Researcher: An arginine sits on one of the target's helices, with a glutamate and lysines on the neighbouring turns. The protein is a bacterial transglycosylase SLT domain-containing protein, possibly just one domain of it.

The target sequence is: MVTSKSPQFKSWLANGTQIAQGWNFPNVTNMYGEKVTQEAFLKSIIYIESTGVHQKSNGQIITSSCGALGFMQLMPNTARGLGVNPRDPKQNIAGGAKYFGNIFNKGKVAGKPSLDKLIMAGCAYNMGPYSKRLDQSWSSFVNDSKAPKETRRYGLKLKMCLGIKLTTQEEIIAKQLFVPRSQNVDQYARNIYSYAKGIGQ

The starting design, a 73-residue minibinder, is: MTLEQNLKDALEVFLRDIKDAVKELTSALSGKKKGKSESKSAIKDFFKNLKDAFKEFVKDVEFAFILDEEEKQ

Predicted complex (target, then binder):
Amino acid sequence: MVTSKSPQFKSWLANGTQIAQGWNFPNVTNMYGEKVTQEAFLKSIIYIESTGVHQKSNGQIITSSCGALGFMQLMPNTARGLGVNPRDPKQNIAGGAKYFGNIFNKGKVAGKPSLDKLIMAGCAYNMGPYSKRLDQSWSSFVNDSKAPKETRRYGLKLKMCLGIKLTTQEEIIAKQLFVPRSQNVDQYARNIYSYAKGIGQ
Amino acid sequence: MTLEQNLKDALEVFLRDIKDAVKELTSALSGKKKGKSESKSAIKDFFKNLKDAFKEFVKDVEFAFILDEEEKQ
């Protein structure tokens, strides 16, 4: 079984974080007074994409119904274009970091300000970097009921992972889309932040 | 929270997603004007919504077991 608890994971994440130093990464401070780092962003993506699992105990790589592979759920064609083997756990994280380099440094997300850039980068990873919906700000996108539900959820979960406080409207949408009625949104978000921060611990 | 409660919460969210997907499909198919293209799009969206709901359900269930394992340690 290959997971974020594997002895080598810290080294794999450090390699990906080094690649992430090349990102034009926005300067965002979360609700805990912490600067959002490239490492925290990568851990958050790994949490959302795979819950920190690369390979099952039966030897099978975690694979989506569309064929996305491993820690960062890389599509094989994307991994080939990036020059990485997505089945290798180190290269999977490195490939994801390279892919985010393209998102942060080029295309529709690259010119967005601050928090908008940070969250819409995650949305671009989830729905594809060429979507016309990336012209929207995060606020416009999350409030757009015609936008893909999966990607709206993704952006909200990413905000929670990074410890960024949701607006009142975002809390309403999170309750509509994925927060159980038995749970308070603030407590749910604190739990998600803790789990994402716990990747590799 | 207990494993049982976390699994019940996961199922609640899943069933809510299915219910919403059905409502969106029936609303789209019973609109004032229906074209062949509009019906195909509505059906495609429905199956995408079911697929997304199942994907999220699997993640929620896996997460419930992770939380349960952490509490036992």
């Amino acid at each position: 079984m290959v997971t974020s608890k594997s002895p080598q994971f810290k080294s794999w994440l450090a390699n990906g974080t080094q690649i992430a130093q090349g990102w034009n990464f926005p300067n965002v401070t979360n609700m805990y007074g912490e600067k959002v780092t490239q490492e925290a962003f990568l851990k958050s993506i790994i949490y959302i994409e795979s819950t920190g699992v690369h390979q099952k105990s039966n030897g099978q790589i975690i694979t989506s119904s569309c064929g996305a592979l491993g820690f960062m759920q890389l599509m094989p064609n994307t991994a080939r274009g990036l020059g990485v083997n997505p089945r290798d756990p180190k290269q999977n994280i490195a490939g994801g970091a390279k892919y985010f380099g393209n998102i942060f440094n080029k295309g529709k997300v690259a010119g967005k300000p601050s928090l908008d850039k940070l969250i819409m980068a995650g949305c671009a990873y989830n729905m594809g970097p060429y979507s016309k919906r990336l012209d929207q700000s995060w606020s416009s996108f999350v409030n757009d009921s015609k936008a893909p539900k999966e990607t709206r959820r993704y952006g909200l979960k990413l905000k929670m992972c990074l410890g960024i406080k949701l607006t009142t409207q975002e809390e309403i949408i999170a309750k509509q889309l994925f927060v159980p009625r038995s749970q308070n949104v603030d407590q749910y978000a604190r739990n998600i932040y803790s789990y994402a921060k716990g990747i590799g611990q | 929270m207990t494993l049982e409660q976390n699994l019940k919460d996961a199922l609640e969210v899943f069933l809510r997603d299915i219910k919403d997907a059905v409502k969106e499909l029936t609303s789209a198919l019973s609109g004032k004007k229906k074209g062949k293209s509009e019906s195909k799009s509505a059906i495609k969206d429905f199956f995408k919504n079911l697929k997304d709901a199942f994907k999220e359900f699997v993640k929620d269930v896996e997460f419930a077991f992770i939380l349960d394992e952490e509490e036992k340690q």

Modeller: Every structure and every shift in binding here is computed, and none is checked by measurement. The starting design has no reliable placement on the target.

Researcher: What does p.Lys55Arg/p.Leu67Val do?

Modeller: It is computed to be neutral. Both binder mutations, on helix 2, keep their chemical class, and the placement stays uncertain.

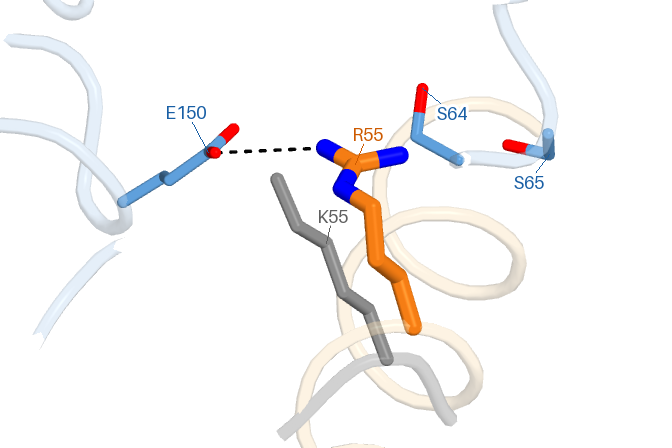
Binder p.Lys55Arg near target Ser64, Ser65 and Glu150, with the old side chain gray, the new one orange and target residues blue. In every panel, a dashed line is a polar contact in that particular model; only those that persist from model to model count as bonds in the text.

Researcher: And p.Asp9Gln/p.Glu12Gln/p.Val13Gln/p.Lys55Glu?

Modeller: That is predicted to destabilize the complex. Helix 1 loses acidic groups and helix 2 gains one, but without a dependable pose no contact explains the result.

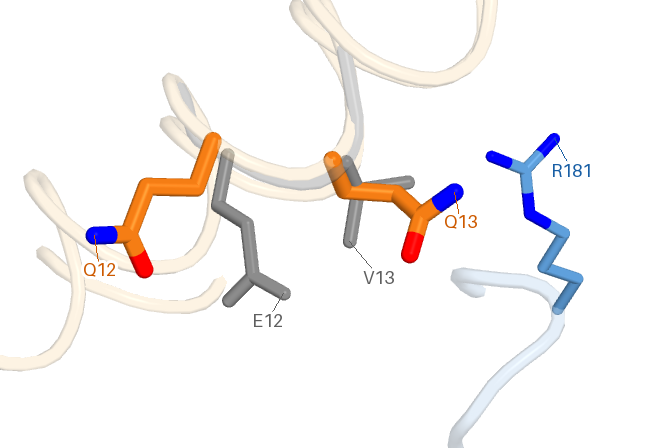
Binder p.Glu12Gln/p.Val13Gln with target Arg181, the old binder overlaid on the new pose.

Researcher: How does p.Asp9Glu/p.Lys59Ile/p.Phe63Leu/p.Glu70Phe fare?

Modeller: It is computed to be unfavorable. Hydrophobic side chains replace charges at binder positions 59 and 70, and still no clear interface emerges.

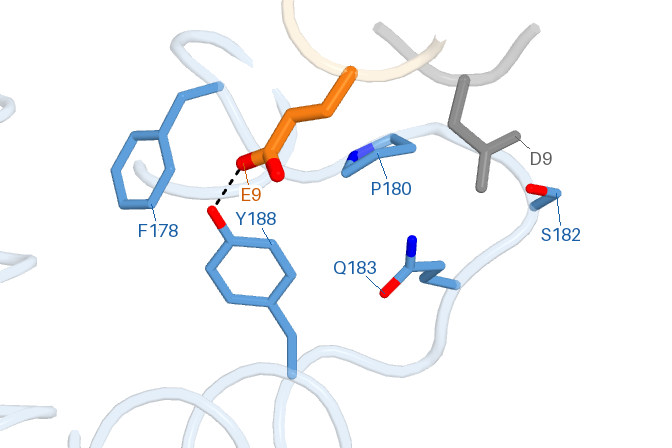
Binder p.Asp9Glu with target Phe178, Pro180 and Gln183.

Researcher: What about p.Met1Phe/p.Arg16Glu/p.Asp20Asn/p.Phe63Leu?

Modeller: Destabilization is predicted. The binder's charge is reversed at position 16 and removed at 20, though with the docking unresolved I cannot blame either.

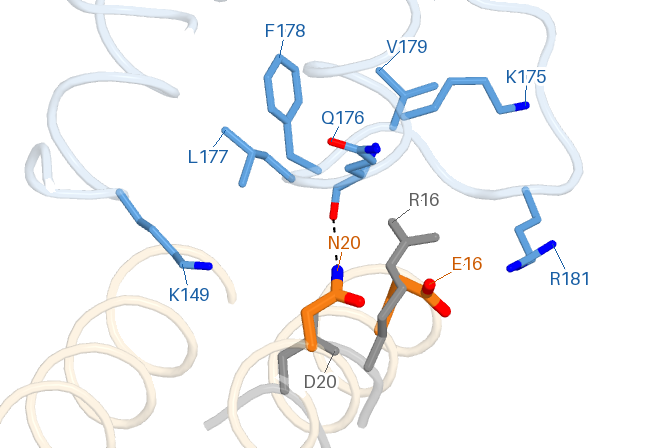
Binder p.Arg16Glu/p.Asp20Asn with target Lys149, Gln176 and Arg181.

Researcher: And p.Glu12Trp/p.Val13Ser/p.Asp52Asn/p.Leu67Arg?

Modeller: This too is computed to be unfavorable. Tryptophan offers a broad surface for packing, but the variant finds no trustworthy pose from which to read a cause.

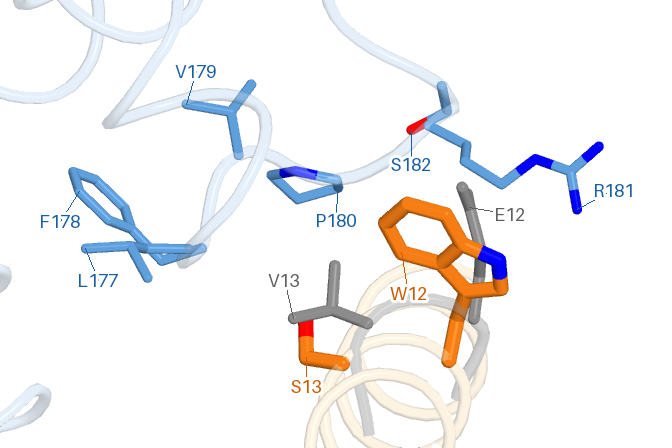
Binder p.Glu12Trp/p.Val13Ser beside target Leu177 through Ser182.

Researcher: What does p.Gly35Ser do?

Modeller: The prediction is essentially unchanged. Serine should restrict the binder's connecting loop a little, but the placement remains unsettled.

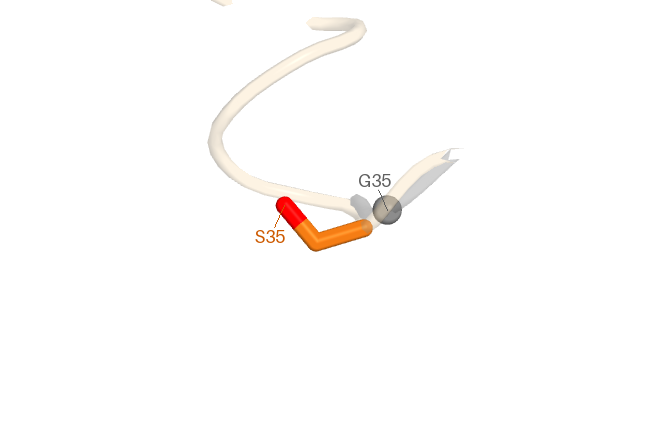
Binder p.Gly35Ser, the old binder overlaid on the new pose, with no target residue close enough to draw.

Researcher: And p.Glu62Lys/p.Phe63Leu?

Modeller: The pair is computed to be neutral. A charge reversal beside a smaller hydrophobic residue on helix 2 yields no definite pose, and the starting design remains the running best.

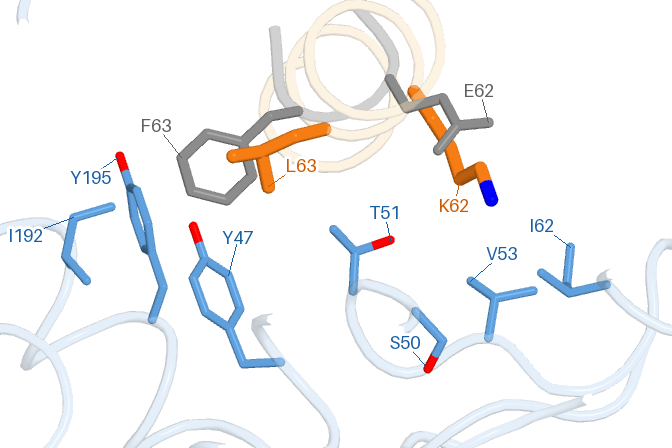
Binder p.Glu62Lys/p.Phe63Leu with target Ser50, Thr51, Val53 and Ile62.

Researcher: What happens with p.Glu70Lys?

Modeller: It is predicted to stabilize the complex and becomes the running best. The binder now has a well-defined position. Lys70, near the end of helix 2, hydrogen-bonds to target Ser4 and the Thr51 backbone, and rests against target Lys5 and Val53. Lysine probably suits this spot because its long carbon chain can pack while its tip donates hydrogen bonds, which glutamate's carboxylate cannot.

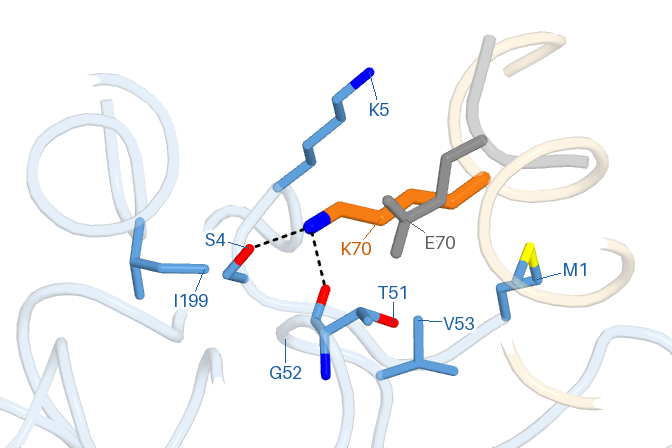
Binder p.Glu70Lys with target Ser4, Lys5, Thr51 and Val53, the old binder overlaid on the new pose.

Researcher: What does p.Phe63Leu/p.Ile66Leu do on that background?

Modeller: It is computed to be strongly favorable, and both mutations carry forward. Binder Phe63 lay against target Glu49 and Thr51, whereas Leu63 lies against Ser50 and Thr51. Binder Leu66 keeps isoleucine's contacts with target Val53 and Ile62 and adds Lys56.

Elsewhere, binder Met1 gains a backbone hydrogen bond to target Tyr195, binder Leu67 meets target Thr51, and binder Glu71 forms a salt bridge with target Lys5. Binder Asp9 loses its hydrogen bond to target Gln183. The leucines may seat helix 2 better, but neither earns the credit alone. Leu63 also appears in earlier trials without a gain, so context seems to matter.

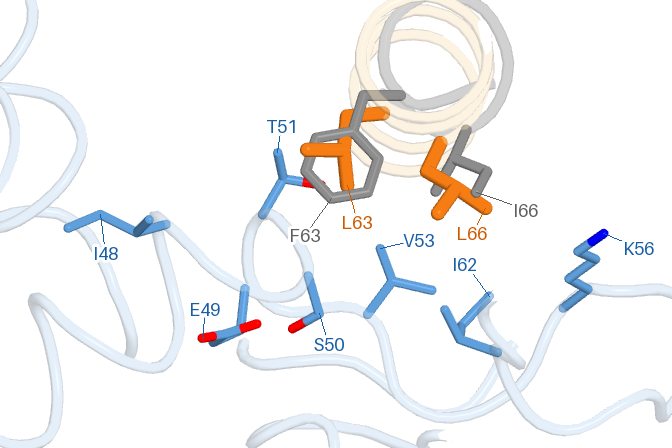
Binder p.Phe63Leu/p.Ile66Leu with target Glu49, Ser50, Thr51, Val53, Lys56 and Ile62.

Researcher: And p.Leu15Ile?

Modeller: No appreciable change is predicted, so it is not kept. Neither side chain at this helix 1 position makes lasting contact with the target.

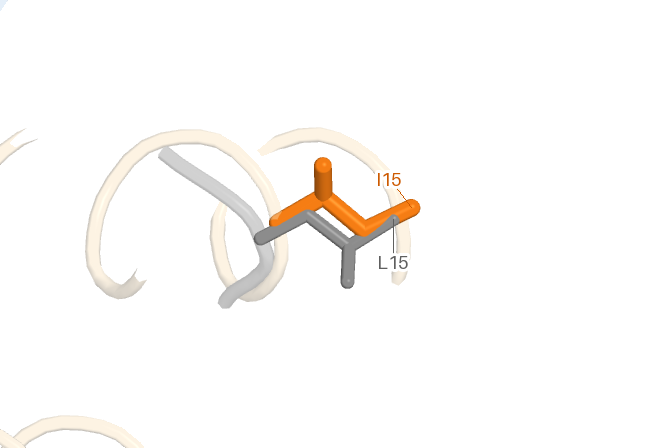
Binder p.Leu15Ile, with no target residue close enough to draw.

Researcher: How about p.Asp17Glu/p.Lys55Arg/p.Glu69Phe/p.Lys70Tyr?

Modeller: That is predicted to destabilize the complex severely, and the pose becomes unreliable again. In the running best, binder Asp17 forms salt bridges with target Lys149 and Arg153, the helical arginine you mention. Binder Lys55 only grazes target Ser65 and Cys66, binder Glu69 packs against target Met1 and hydrogen-bonds to Ser57, and binder Lys70 holds its hydrogen-bond network. Losing Lys70 is a plausible cause, given its effect alone, but the other mutations may contribute.

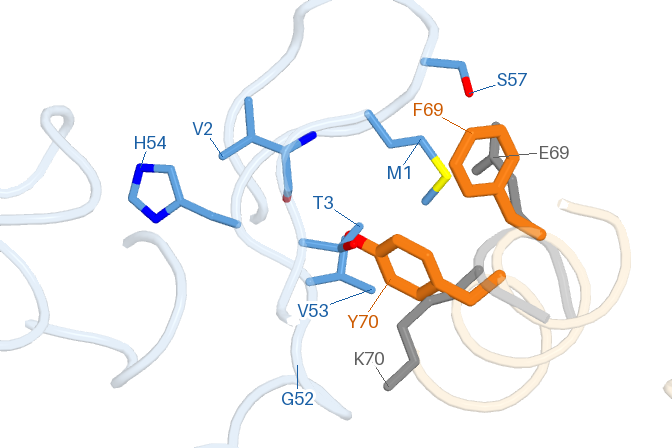
Binder p.Glu69Phe/p.Lys70Tyr with target Met1, Thr3, Val53 and Ser57, the variant overlaid on the earlier pose.

Researcher: What does p.Glu62Lys do by itself?

Modeller: It is computed to be neutral and is not retained. Binder Glu62 has a salt bridge with target Lys56, while the lysine merely brushes target Thr63 and Ser65. That bridge apparently contributes little, perhaps because water competes for both charges.

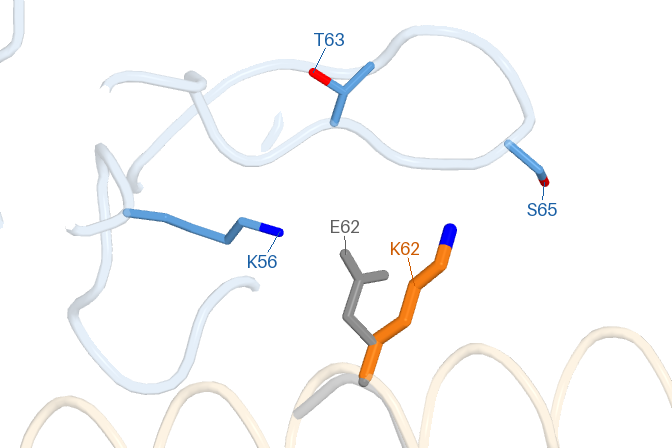
Binder p.Glu62Lys with target Lys56, Thr63 and Ser65.

Researcher: And p.Asp9Asn/p.Lys33Gly/p.Asp60Glu/p.Leu67Gly?

Modeller: The set is computed to be favorable and becomes the running best. Binder Asp60 had no persistent partner, but Glu60, one carbon longer, reaches target Lys157 in a salt bridge. Binder Asn9 lies against target Pro180 as aspartate did, and loop position 33 stays clear of the target. Binder Gly67 gives up most of leucine's contact with target Thr51, and binder Lys70 loses a backbone hydrogen bond to target Lys5. The new bridge is the likeliest source of the gain, though no trial isolates it.

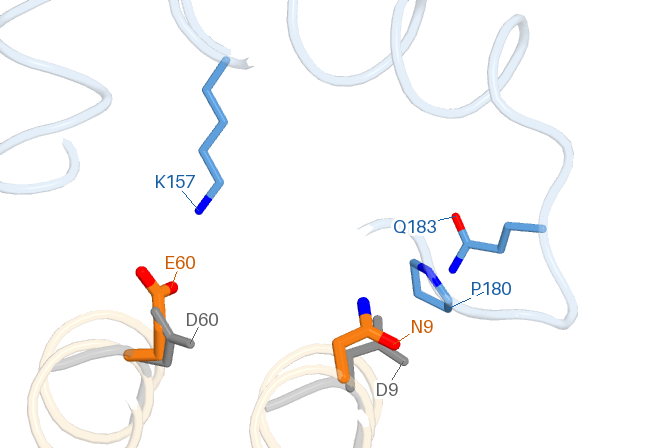
Binder p.Asp9Asn/p.Asp60Glu with target Lys157, Pro180 and Gln183.

Researcher: What about p.Asn9His/p.Glu56Asn/p.Glu69Arg/p.Glu71Met?

Modeller: It is computed to be strongly unfavorable. Binder His9 keeps target Pro180 and adds a hydrogen bond to the Phe178 backbone. However, binder Glu56 had packed against target Glu150 and Arg153 and formed a salt bridge with the latter, which Asn56 hardly reaches. Binder Arg69 loses target Met1 and Ser57, and binder Met71 trades the bridge to target Lys5 for packing on Tyr195.

Binder Met1, Glu12 and Arg16 also lose their respective packing on target Tyr195, packing on Pro180 and hydrogen bond to Gln176. Removing these glutamates seems to cost more than the new contacts repay.

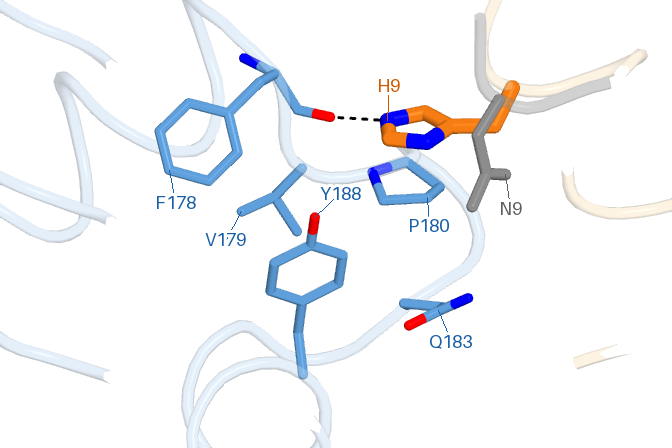
Binder p.Asn9His with target Phe178, Pro180 and Gln183.

Researcher: And p.Leu15Ile/p.Ile18Val/p.Lys19Asn/p.Glu71Gln?

Modeller: Predicted stability is about the same, and the running best stands. The helix 1 positions have no regular target partners before or after. Binder Gln71 replaces the salt bridge to target Lys5 with a backbone hydrogen bond, and binder Lys70 regains its own to that residue, while binder Met1 stops packing on target Tyr195. The charge at position 71 therefore looks dispensable.

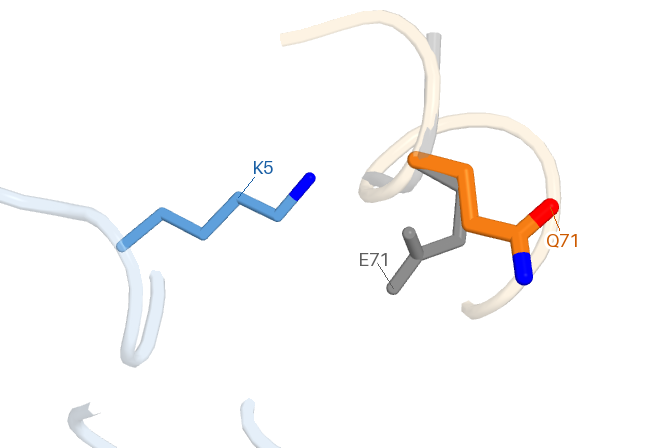
Binder p.Glu71Gln with target Lys5.

Researcher: How does p.Glu12Phe/p.Arg16Asn/p.Lys59Asn/p.Gln73Thr fare?

Modeller: It is predicted to destabilize the complex. Binder Phe12 spreads over target Phe178, Val179 and Pro180, but lacks glutamate's hydrogen bond to the Arg181 backbone. Binder Arg16 had hydrogen-bonded to the backbone of target Lys175, Gln176 and Val179, despite lying against the like-charged Arg181, and Asn16 keeps only Gln176. Binder Asn59 loses the salt bridge to target Glu150, and binder Thr73 nearly loses touch with target Met1.

Binder Glu60 also loses its bridge to target Lys157, and binder Glu56 its packing on Arg153. New contacts from binder Asn9, Val13 and Glu62 to target Gln183, Arg153 and Lys56, respectively, do not appear to compensate. The long charged side chains probably supply a reach that asparagine lacks.

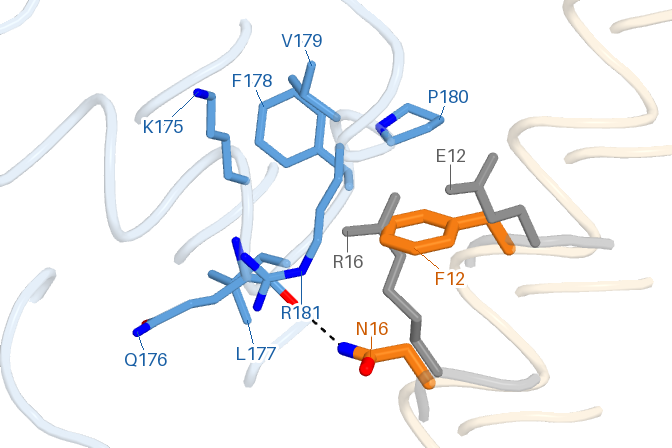
Binder p.Glu12Phe/p.Arg16Asn beside target Lys175 through Arg181.

Researcher: And p.Phe57Tyr?

Modeller: It is computed to be neutral and is not kept. With or without the hydroxyl, this helix 2 ring has no sustained contact with the target.

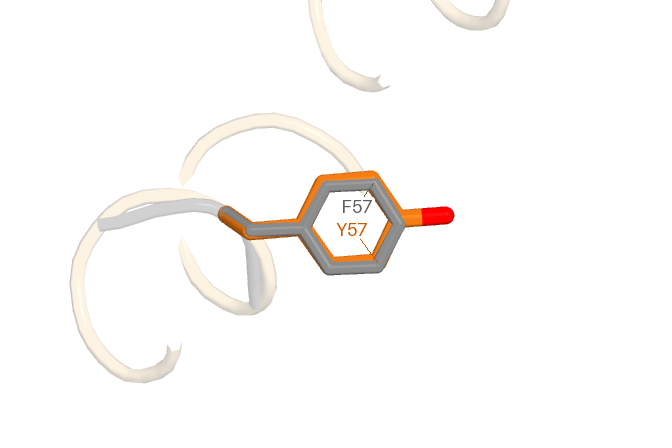
Binder p.Phe57Tyr, with no target residue close enough to draw.

Researcher: Which design is best overall?

Modeller: The one carrying p.Asp9Asn/p.Lys33Gly/p.Asp60Glu/p.Phe63Leu/p.Ile66Leu/p.Leu67Gly/p.Glu70Lys. It is predicted to bind far better than the start, with a well-defined interface.

Its sequence is: MTLEQNLKNALEVFLRDIKDAVKELTSALSGKGKGKSESKSAIKDFFKNLKDAFKEFVKEVELAFLGDEKEKQ

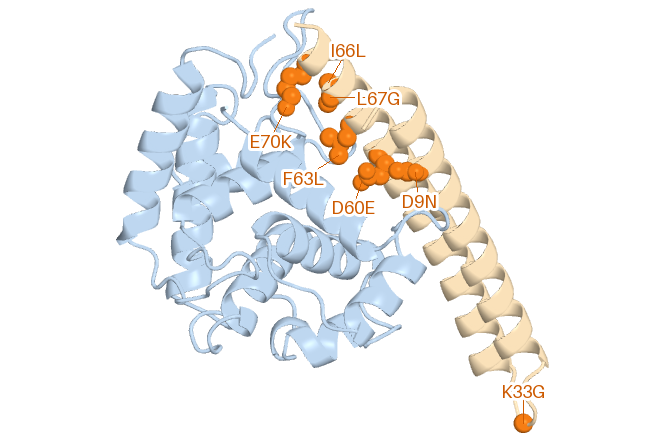
The whole final complex, target pale blue and binder pale orange, with side chains that differ from the start as orange spheres.

Researcher: What does this target want from a binder?

Modeller: The predictions favor a lysine at binder position 70, hydrogen-bonding to target Ser4 and the Thr51 backbone, the only mutation predicted to help on its own. Beside it they favor leucines at 63 and 66, covering target Ser50, Thr51, Val53 and Ile62, with binder Glu69 meeting target Ser57.

Along the target's charged helix, they favor complementary charges: binder Asp17 and Asp20 at Lys149, Asp17 and Glu56 at Arg153, Glu60 at Lys157, and Lys59 at Glu150. For the target stretch from Lys175 to Arg181, they favor binder Glu12 and Arg16 bonding to the backbone, with Asn9 and Val13 packing on target Pro180 and Phe178.

Binder positions 15, 18, 19 and 57 tolerate the swaps tried, and the salt bridges from 62 and 71 look optional. The predictions argue against aromatic residues at 12, 69 and 70, and against shortening 16, 56 and 59 to asparagine, although each of those warnings comes from mutations made in combination.